# Fitting a nanobody to a bacterial STAS/SEC14 domain

The target is a bacterial STAS/SEC14 domain-containing protein, or possibly one domain of it: MFHFIDLNYKKNGIFLHGWVDYRTNEQIKEVLDGHFIDMYRTSGCKKMLIDNRKMTGSFSGINDWLGEYFMPKMIKMGLTANAVVLPSDIFSQLAVEDWDEKVSGFVTRNFGSLDEAVNWLKTL

The starting binder is a nanobody: QVQLVESGGGLVQAGGSLRLSCTASGYTGTFDAMAWYRQAPGKERELVAAISSGGSTNYADSVKGRFTISRDNTKNTVSLQMDSLKPEDTAVYYCNAIYVRRRYGLIYEFWGQGTQVTVSS

Computed backbone of the complex, before any changes:
């Protein structure tokens, strides 16, 4: 089953999206480049929070597409910050290190909890 | 193109030891984390032990003091020394590796095919 958490954040500017259950690479790309991007465009948000805690698959298979096509497209549409909430087992493996790389006008960071991700986005 | 291959599984009596090894091919950099997971029949896959590129380790409570994870970054190899084995350690053990692409922070995750460990009483 596929769930979106789609929040209108005109007051605080955060567009939240959560993934649950398994998806194929093509299903994920179709959602992102279709419904997701339409919802994001109409939201007016410049900050995004992706909740991956309940996803049973992985985005690894689409990462080249994300990096070469989708993320540049989002940044051109005005995205300035992205927080990703990871499953606790994955996050703990990374020893809570800051893995973001700053591109001019854009930052991204991984988190182990929703609250920490939201709090970070509010400081930006 | 990244492939993880496990070895070292098998049948062992309770109280015995096994050493699992996993070698990655198709990637010349250093993985940011390598780990062992296990899955017993009818149960969910669980993290057993992880080790970061800097050597920080993390263990499941059920294996602390009995299992030791180590890695060789120059060979992209991770090992799990399993001592004082118990029947409840019986599972398929999977190697896992994570690479973080600095641009956009994208997480690449790779899994091995698994190796069976069976601990008889």
């Amino acid at each position: 089953m596929f769930h979106f958490i789609d929040l209108n954040y005109k007051k605080n500017g955060i567009f939240l999206h959560g993934w649950v259950d398994y998806r194929t690479n093509e299903q994920i790309k179709e959602v992102l480049d279709g419904h997701f991007i339409d919802m994001y465009r109409t939201s007016g948000c410049k900050k995004m929070l992706i909740d991956n805690r309940k996803m049973t698959g992985s985005f690894s298979g689409i990462n080249d597409w994300l990096g070469e096509y989708f993320m540049p497209k989002m940044i051109k549409m005005g995205l300035t910050a992205n927080a990703v909430v990871l499953p606790s087992d994955i996050f703990s493996q990374l020893a809570v290190e800051d893995w973001d790389e700053k591109v001019s006008g854009f930052v991204t960071r991984n988190f182990g909890s929703l609250d920490e991700a939201v709090n970070w986005l509010k400081t930006l | 193109q990244v492939q993880l291959v496990e070895s070292g599984g098998g049948l062992v009596q309770a109280g015995g030891s096994l050493r699992l090894s996993c070698t990655a091919s198709g990637y010349t950099g250093t993985f940011d984390a390598m780990a062992w997971y296990r899955q017993a029949p009818g149960k969910e896959r669980e993290l057993v032990a992880a080790i970061s590129s800097g050597g920080s380790t993390n263990y499941a409570d059920s294996v602390k003091g009995r299992f030791t994870i180590s890695r060789d970054n120059t060979k992209n190899t991770v090992s799990l020394q399993m001592d004082s084995l118990k029947p409840e350690d019986t599972a398929v053990y999977y190697c896992n590796a994570i690479y973080v692409r600095r641009r956009y922070g994208l997480i690449y995750e790779f899994w091995g095919q698994g190796t069976q460990v069976t601990v008889s009483s």

Residues are numbered sequentially along each chain, not by an antibody scheme. The nanobody's long CDR3 loop runs past target Ser60 and Asn63, reaches a nonpolar patch around Met71, Pro72, Ile75 and Phe106, and meets Trp99 and Glu101. Its framework and shorter loops gather around a target helix bearing Asp89, Ser92 and Gln93.

All structures here are computed, and each change in binding reflects how a structure prediction model rates the interface, with nothing measured. Every design is built on and compared with the best so far, the incumbent.

## The CDR3 backbone and the Gln93 helix

The first design changes binder Leu106 to Asn and Glu109 to Pro. The leucine rests against target Asn63 and Leu66, while the glutamate's backbone hydrogen-bonds to target Ser60. Predicted affinity decreases sharply. No reliable pose emerges, but both substitutions are plausible causes: asparagine gives up nonpolar surface, and proline constrains the backbone and removes its amide hydrogen.

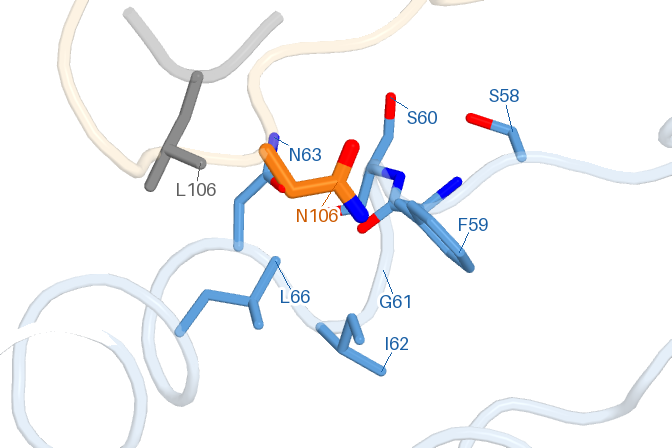
Leu106 to Asn is laid onto the earlier pose near target Asn63 and Leu66, with the old side chain gray, the new one orange and target residues blue. The close-ups each come from a single predicted structure, whose polar contacts are dashed; some don't hold up in repeat predictions, and the text doesn't count them.

Next, binder Ser52 goes to Asn and Asn96 to Gln. Both original residues only graze target Gln93. The modelled interaction gets stronger, and this design becomes the incumbent. Asn52 remains marginal, whereas Gln96 hydrogen-bonds to target Gln93. An extra methylene probably brings the amide within reach, although neither substitution is tested alone.

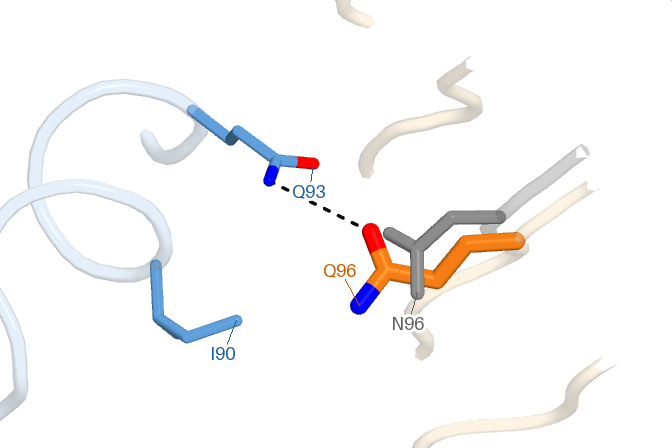
Asn96 to Gln is shown beside target Ile90 and Gln93.

Binder Ile98 to Tyr and Ile107 to Asn alter two nonpolar contacts. Ile98 lies against target Ile90, while Ile107 touches target Leu86 and bonds through its backbone to target Asn63. The pair is predicted to impair binding severely, and the nanobody cannot be placed with confidence. Tyrosine may be too bulky, or asparagine too polar, for these hydrophobic neighbors.

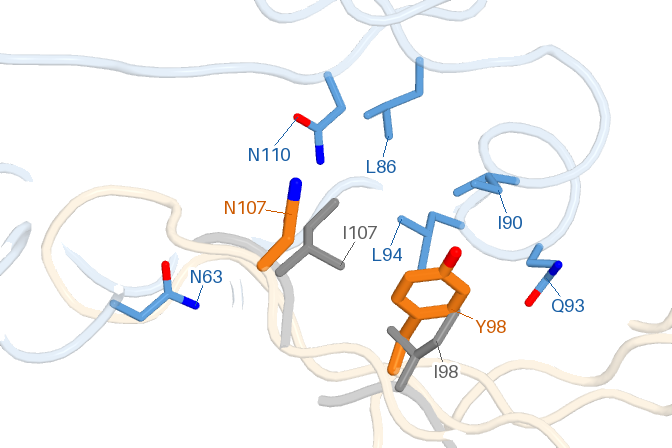
Ile98 to Tyr and Ile107 to Asn appear with target Asn63, Leu86, Ile90 and Leu94.

Another design changes binder Ala33 to Thr and Leu106 to Met. The alanine contacts target Gln93, and the leucine target Asn63 and Leu66. Predicted affinity decreases. Both new residues keep those partners, with Thr33 adding a hydrogen bond to the backbone of target Gln93 and Met106 reaching target Gly67. The contacts do not explain the loss.

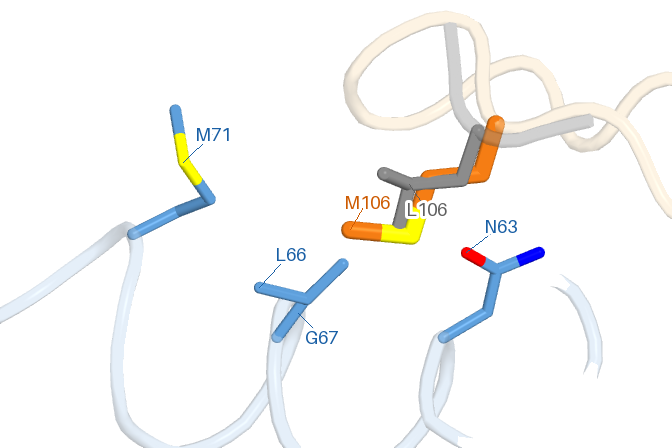
Leu106 to Met is drawn among target Asn63, Leu66, Gly67 and Met71.

## The CDR3 tip

Binder Arg103 to Tyr replaces a residue that only brushes target Glu101 and Val103 in the incumbent. The modelled interaction gets much weaker, with no dependable pose. Such light contacts do not account for so large an effect, though a positive charge near the target's acidic residues, or an influence on loop shape, may matter.

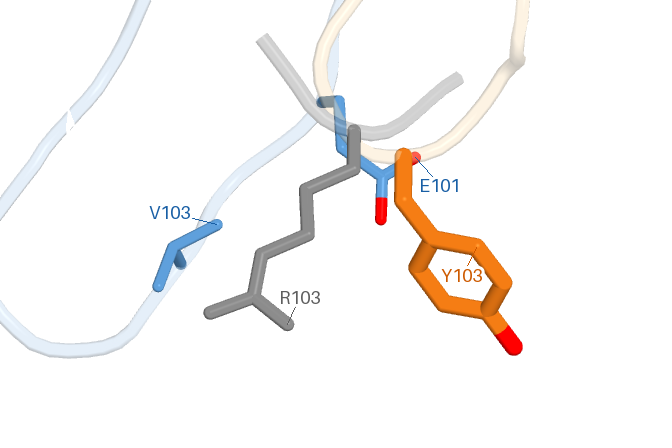
Arg103 to Tyr is overlaid on the earlier pose beside target Glu101 and Val103.

One position along, binder Tyr104 goes to His. The tyrosine nestles among target Gly67, Met71, Pro72, Ile75 and Phe106. Predicted affinity is essentially unchanged, so the incumbent stays. Histidine keeps all these partners except Ile75, and binder Arg103 gains a salt bridge to target Glu101. A smaller ring apparently covers enough of the patch, perhaps helped by the new charge pair.

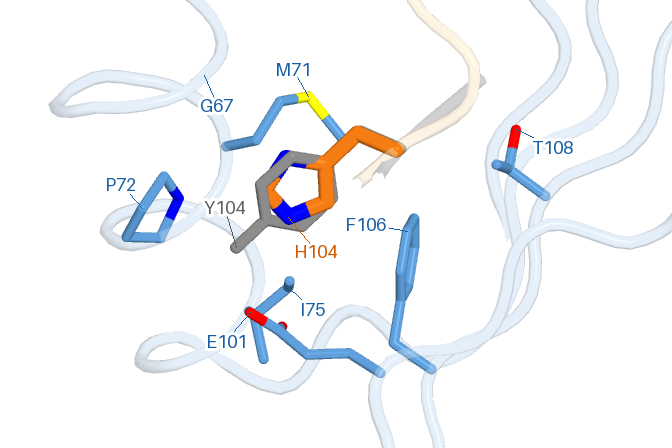
Tyr104 to His is shown with target Gly67, Met71, Pro72, Ile75 and Phe106.

Binder Tyr104 to Leu is then paired with Leu106 to Pro, replacing both the ring on that patch and the contact with target Asn63 and Leu66. This is expected to reduce affinity greatly. Without a trustworthy pose, the cause is open: the patch may prefer a flat ring, or proline may distort the loop.

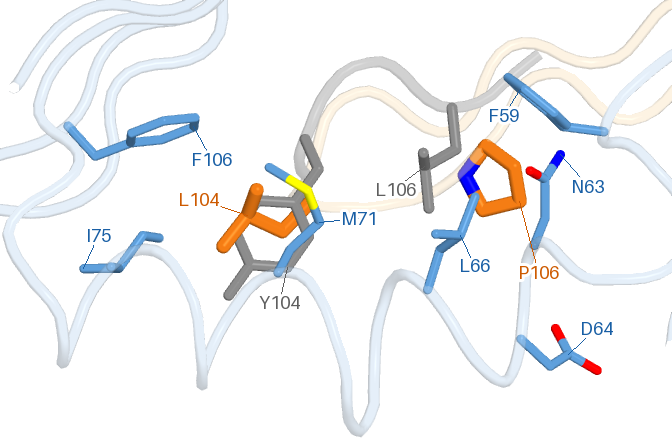
Tyr104 to Leu and Leu106 to Pro are laid onto the earlier pose near target Asn63, Leu66, Met71 and Phe106.

Binder Tyr104 to His returns, now with Glu109 to Ser. The original residues cover the Met71 patch and make the backbone bond to target Ser60, respectively. Predicted affinity decreases steeply, and the binding geometry becomes uncertain. Since histidine alone is tolerated, suspicion falls on serine or the combination. Serine can make the same backbone bond, so its small side chain may support this stretch less well.

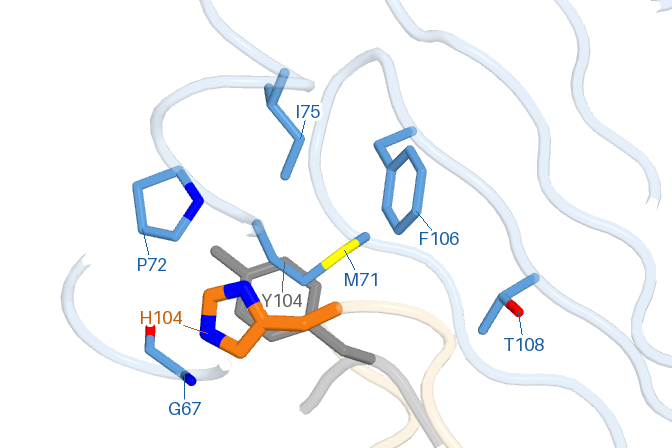
Tyr104 to His appears near target Met71, Pro72, Ile75 and Phe106.

## CDR2 and the flanks of CDR3

In CDR2, binder Ala50 goes to Glu and Asn58 to Ser. Ala50 sits against target Gln93, and Asn58 hydrogen-bonds to target Ser92. The design is predicted to diminish binding substantially. Glu50 still touches target Gln93 and takes over the bond to Ser92, while binder Ser58 finds no lasting partner. Elsewhere, binder Arg103 settles against target Val103. One possible cost is placing a negative charge in a snug site near target Asp89.

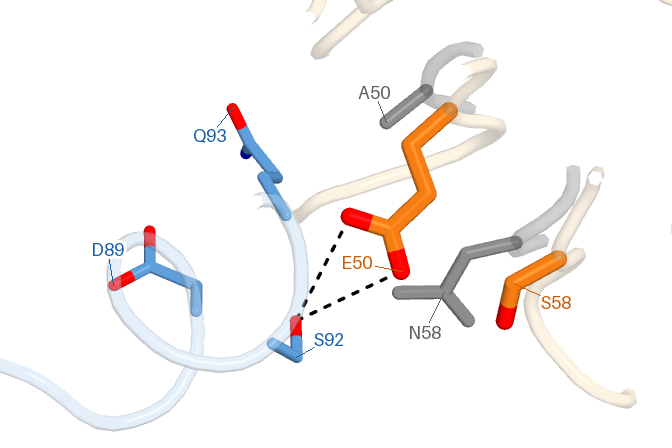
Ala50 to Glu and Asn58 to Ser are drawn with target Asp89, Ser92 and Gln93.

The next design combines binder Arg101 to Lys with Glu109 to Ile. The arginine skims target Asn63, Asp64, Gly67 and Glu68, and the glutamate has its backbone bond to target Ser60. Predicted affinity increases, and both substitutions join the incumbent.

Lys101 makes no persistent contact. Ile109 lies against target Phe59 and Ile90, with its backbone bonding to target Ser58. Target Ser60 also gains contact with binder Tyr108 and loses a backbone bond from binder Ile107. A branched hydrophobic side chain meeting two nonpolar partners is the likeliest explanation, though lysine's share cannot be separated.

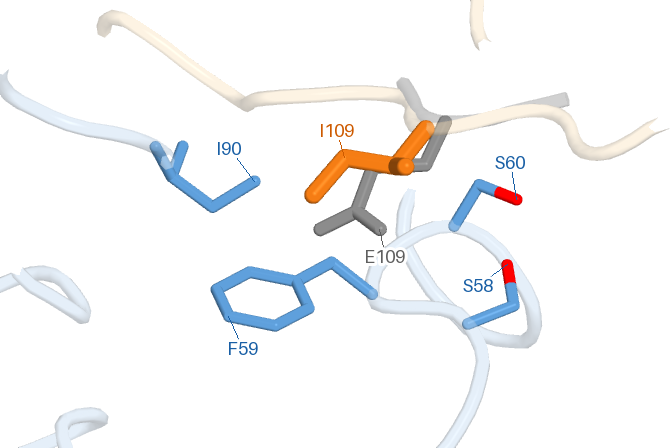
Glu109 to Ile is shown among target Ser58, Phe59, Ser60 and Ile90.

Binder Tyr104 to Glu and Tyr108 to His come next. Tyr104 covers the Met71 patch, while Tyr108 touches target Ser60 and Asn63 and hydrogen-bonds to both the backbone and side chain of target Asp64. The modelled interaction gets far weaker. Glu104 retains only target Gly67, and His108 engages only target Asn63, which loses its bond to binder Ile107. New contacts, including a salt bridge from binder Arg102 to target Asp98, do not compensate. Trading a ring for a charge on a nonpolar patch is probably costly, although that substitution is not isolated.

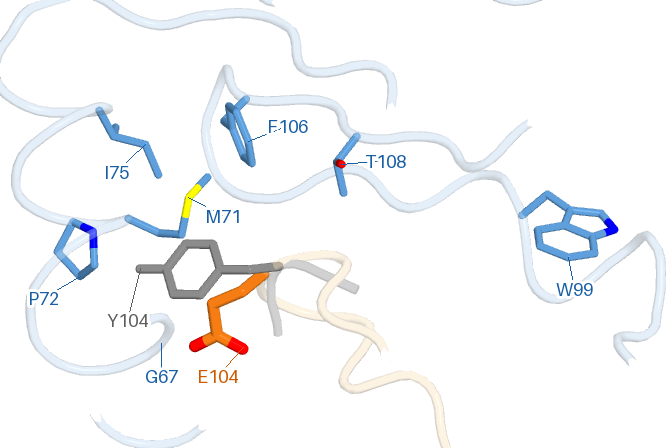
Tyr104 to Glu appears with target Gly67, Met71, Pro72, Ile75 and Phe106.

Another design changes binder Ile107 to Leu and Tyr108 to Asp. Ile107 contacts target Asn63 and Leu86, and Tyr108 spans target Ser60, Asn63 and Asp64. Predicted affinity holds about level, and neither substitution is kept. Leucine preserves isoleucine's contacts, Asp108 hydrogen-bonds to target Asn63, and binder Lys101 forms a salt bridge with target Asp64. This rearranged polar network may offset the missing tyrosine.

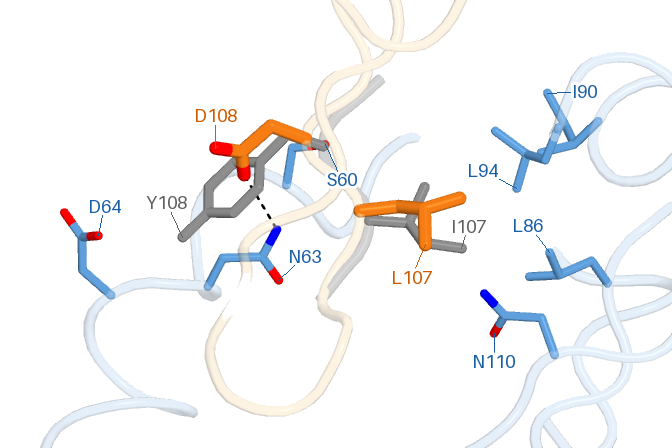
Ile107 to Leu and Tyr108 to Asp are drawn beside target Ser60, Asn63, Asp64 and Leu86.

## Around target Asp98 and Glu101

Binder Asn52 to His alters a residue at the fringe of target Gln93. The modelled interaction stays about as strong, so the incumbent keeps asparagine. Histidine reaches target Leu94, Ala95 and Asp98, hydrogen-bonding to the aspartate, and binder Asp32 and Val100 gain contacts nearby. However, binder Tyr108 leaves target Ser60, and binder Ile109 loses its bond to target Ser58. The gains and losses may cancel.

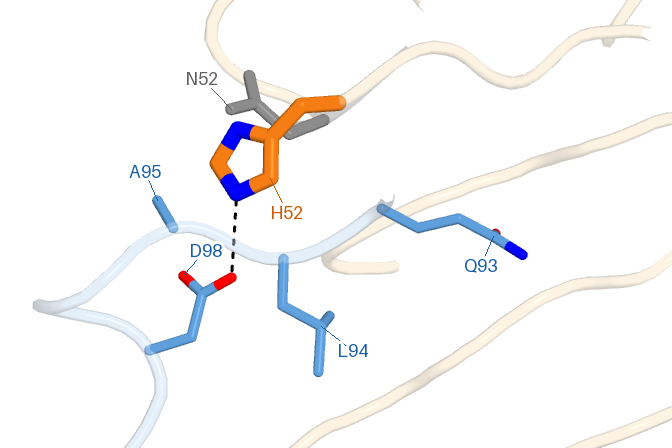
Asn52 to His is shown with target Gln93, Leu94, Ala95 and Asp98.

Binder Gly105 to Leu adds a side chain where glycine makes only glancing contact with target Trp99 and Thr108. This is predicted to improve binding, giving a new incumbent. Leucine fits against target Asp100, Glu101 and Thr108. Even polar residues offer carbon surfaces, and leucine probably fills space that glycine leaves empty.

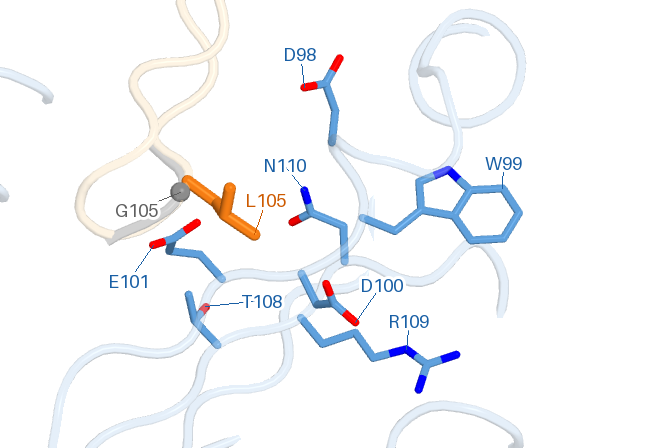
Gly105 to Leu appears beside target Trp99, Asp100, Glu101 and Thr108.

Binder Arg102 to His is paired with Tyr104 to Phe. In the incumbent, the arginine forms salt bridges with target Asp98 and Glu101 and bonds to the backbone of target Glu97 and Asp100, while the tyrosine occupies the Met71 patch. Predicted affinity barely moves, and the incumbent stands. His102 instead touches and hydrogen-bonds to target Trp99. Phe104 keeps the whole patch and also reaches that tryptophan. The tyrosine hydroxyl seems dispensable, and the new contacts may balance the lost salt bridges.

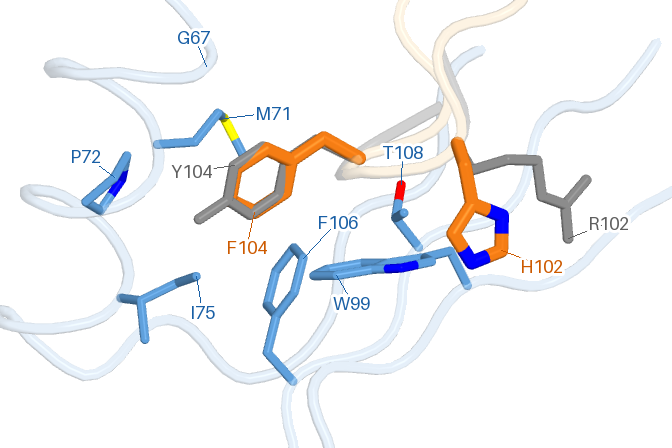
Arg102 to His and Tyr104 to Phe are drawn with target Met71, Ile75, Trp99 and Phe106.

## Beside target Gln93 and Asp64

Binder Ala33 goes to Leu and Tyr108 to Ser. The alanine abuts target Gln93, and the tyrosine engages target Ser60, Asn63 and Asp64. The combination is expected to reduce affinity sharply. Leu33 touches target Gln93 and Leu94, but binder Gln96 loses its hydrogen bond, and binder Tyr37 and Leu47 no longer press against target Asp89. Ser108 contacts target Ser60 and Asn63, leaving target Asp64 to binder Lys101. Since an earlier design tolerates losing Tyr108, crowding by leucine is a reasonable but unproven explanation.

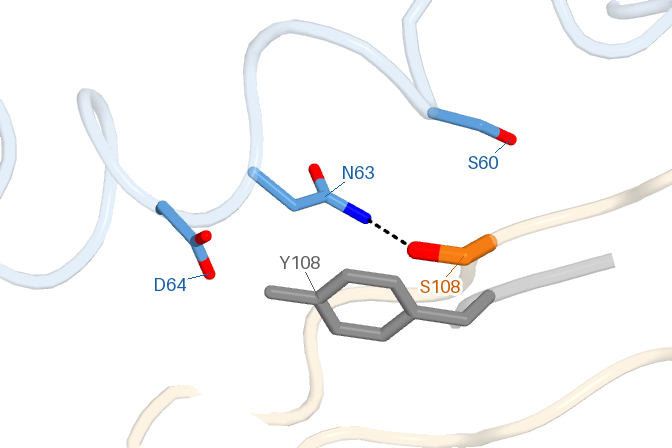
Tyr108 to Ser is shown near target Ser60, Asn63 and Asp64.

## What this target wants

The best design overall carries Ser52 to Asn, Asn96 to Gln, Arg101 to Lys, Gly105 to Leu and Glu109 to Ile. Its predicted affinity is far higher than the starting nanobody's, and its interface is modelled with confidence.

Its sequence is: QVQLVESGGGLVQAGGSLRLSCTASGYTGTFDAMAWYRQAPGKERELVAAINSGGSTNYADSVKGRFTISRDNTKNTVSLQMDSLKPEDTAVYYCQAIYVKRRYLLIYIFWGQGTQVTVSS

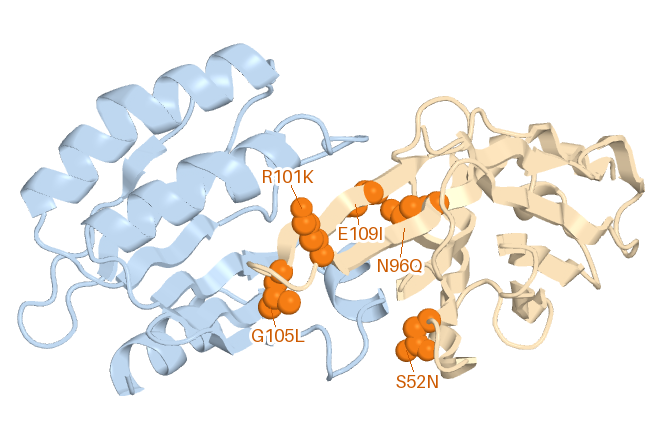
The whole complex shows the target in pale blue, the binder in pale orange and the side chains that differ from the start as orange spheres.

The predictions favor a largely hydrophobic stretch of CDR3. Binder position 104 suits a ring over the target's Met71 patch, with tyrosine, histidine and phenylalanine all accommodated. Leucine is favored at binder 105, the only gain traced to a single substitution, and is retained at 106. Binder 107 accepts isoleucine or leucine against target Leu86, and isoleucines at binder 98 and 109 meet target Ile90.

Around that stretch, the favored designs supply polar partners. Binder Tyr37, Asn58 and Gln96 hydrogen-bond to the target's Gln93 helix, with small alanines at binder 33 and 50. Binder Arg102 and Tyr108 engage acidic target residues, though each can be exchanged in some combinations, and binder Arg103 appears worth keeping despite its sparse contacts.

The predictions disfavor designs that put proline at binder 106 or 109, small polar residues at 106, 107 or 109, glutamate at 50 or 104, or extra bulk at 33 or 98. These warnings come from paired substitutions, so each is tentative. Added contacts appear to help most when the rest of the interface stays largely in place.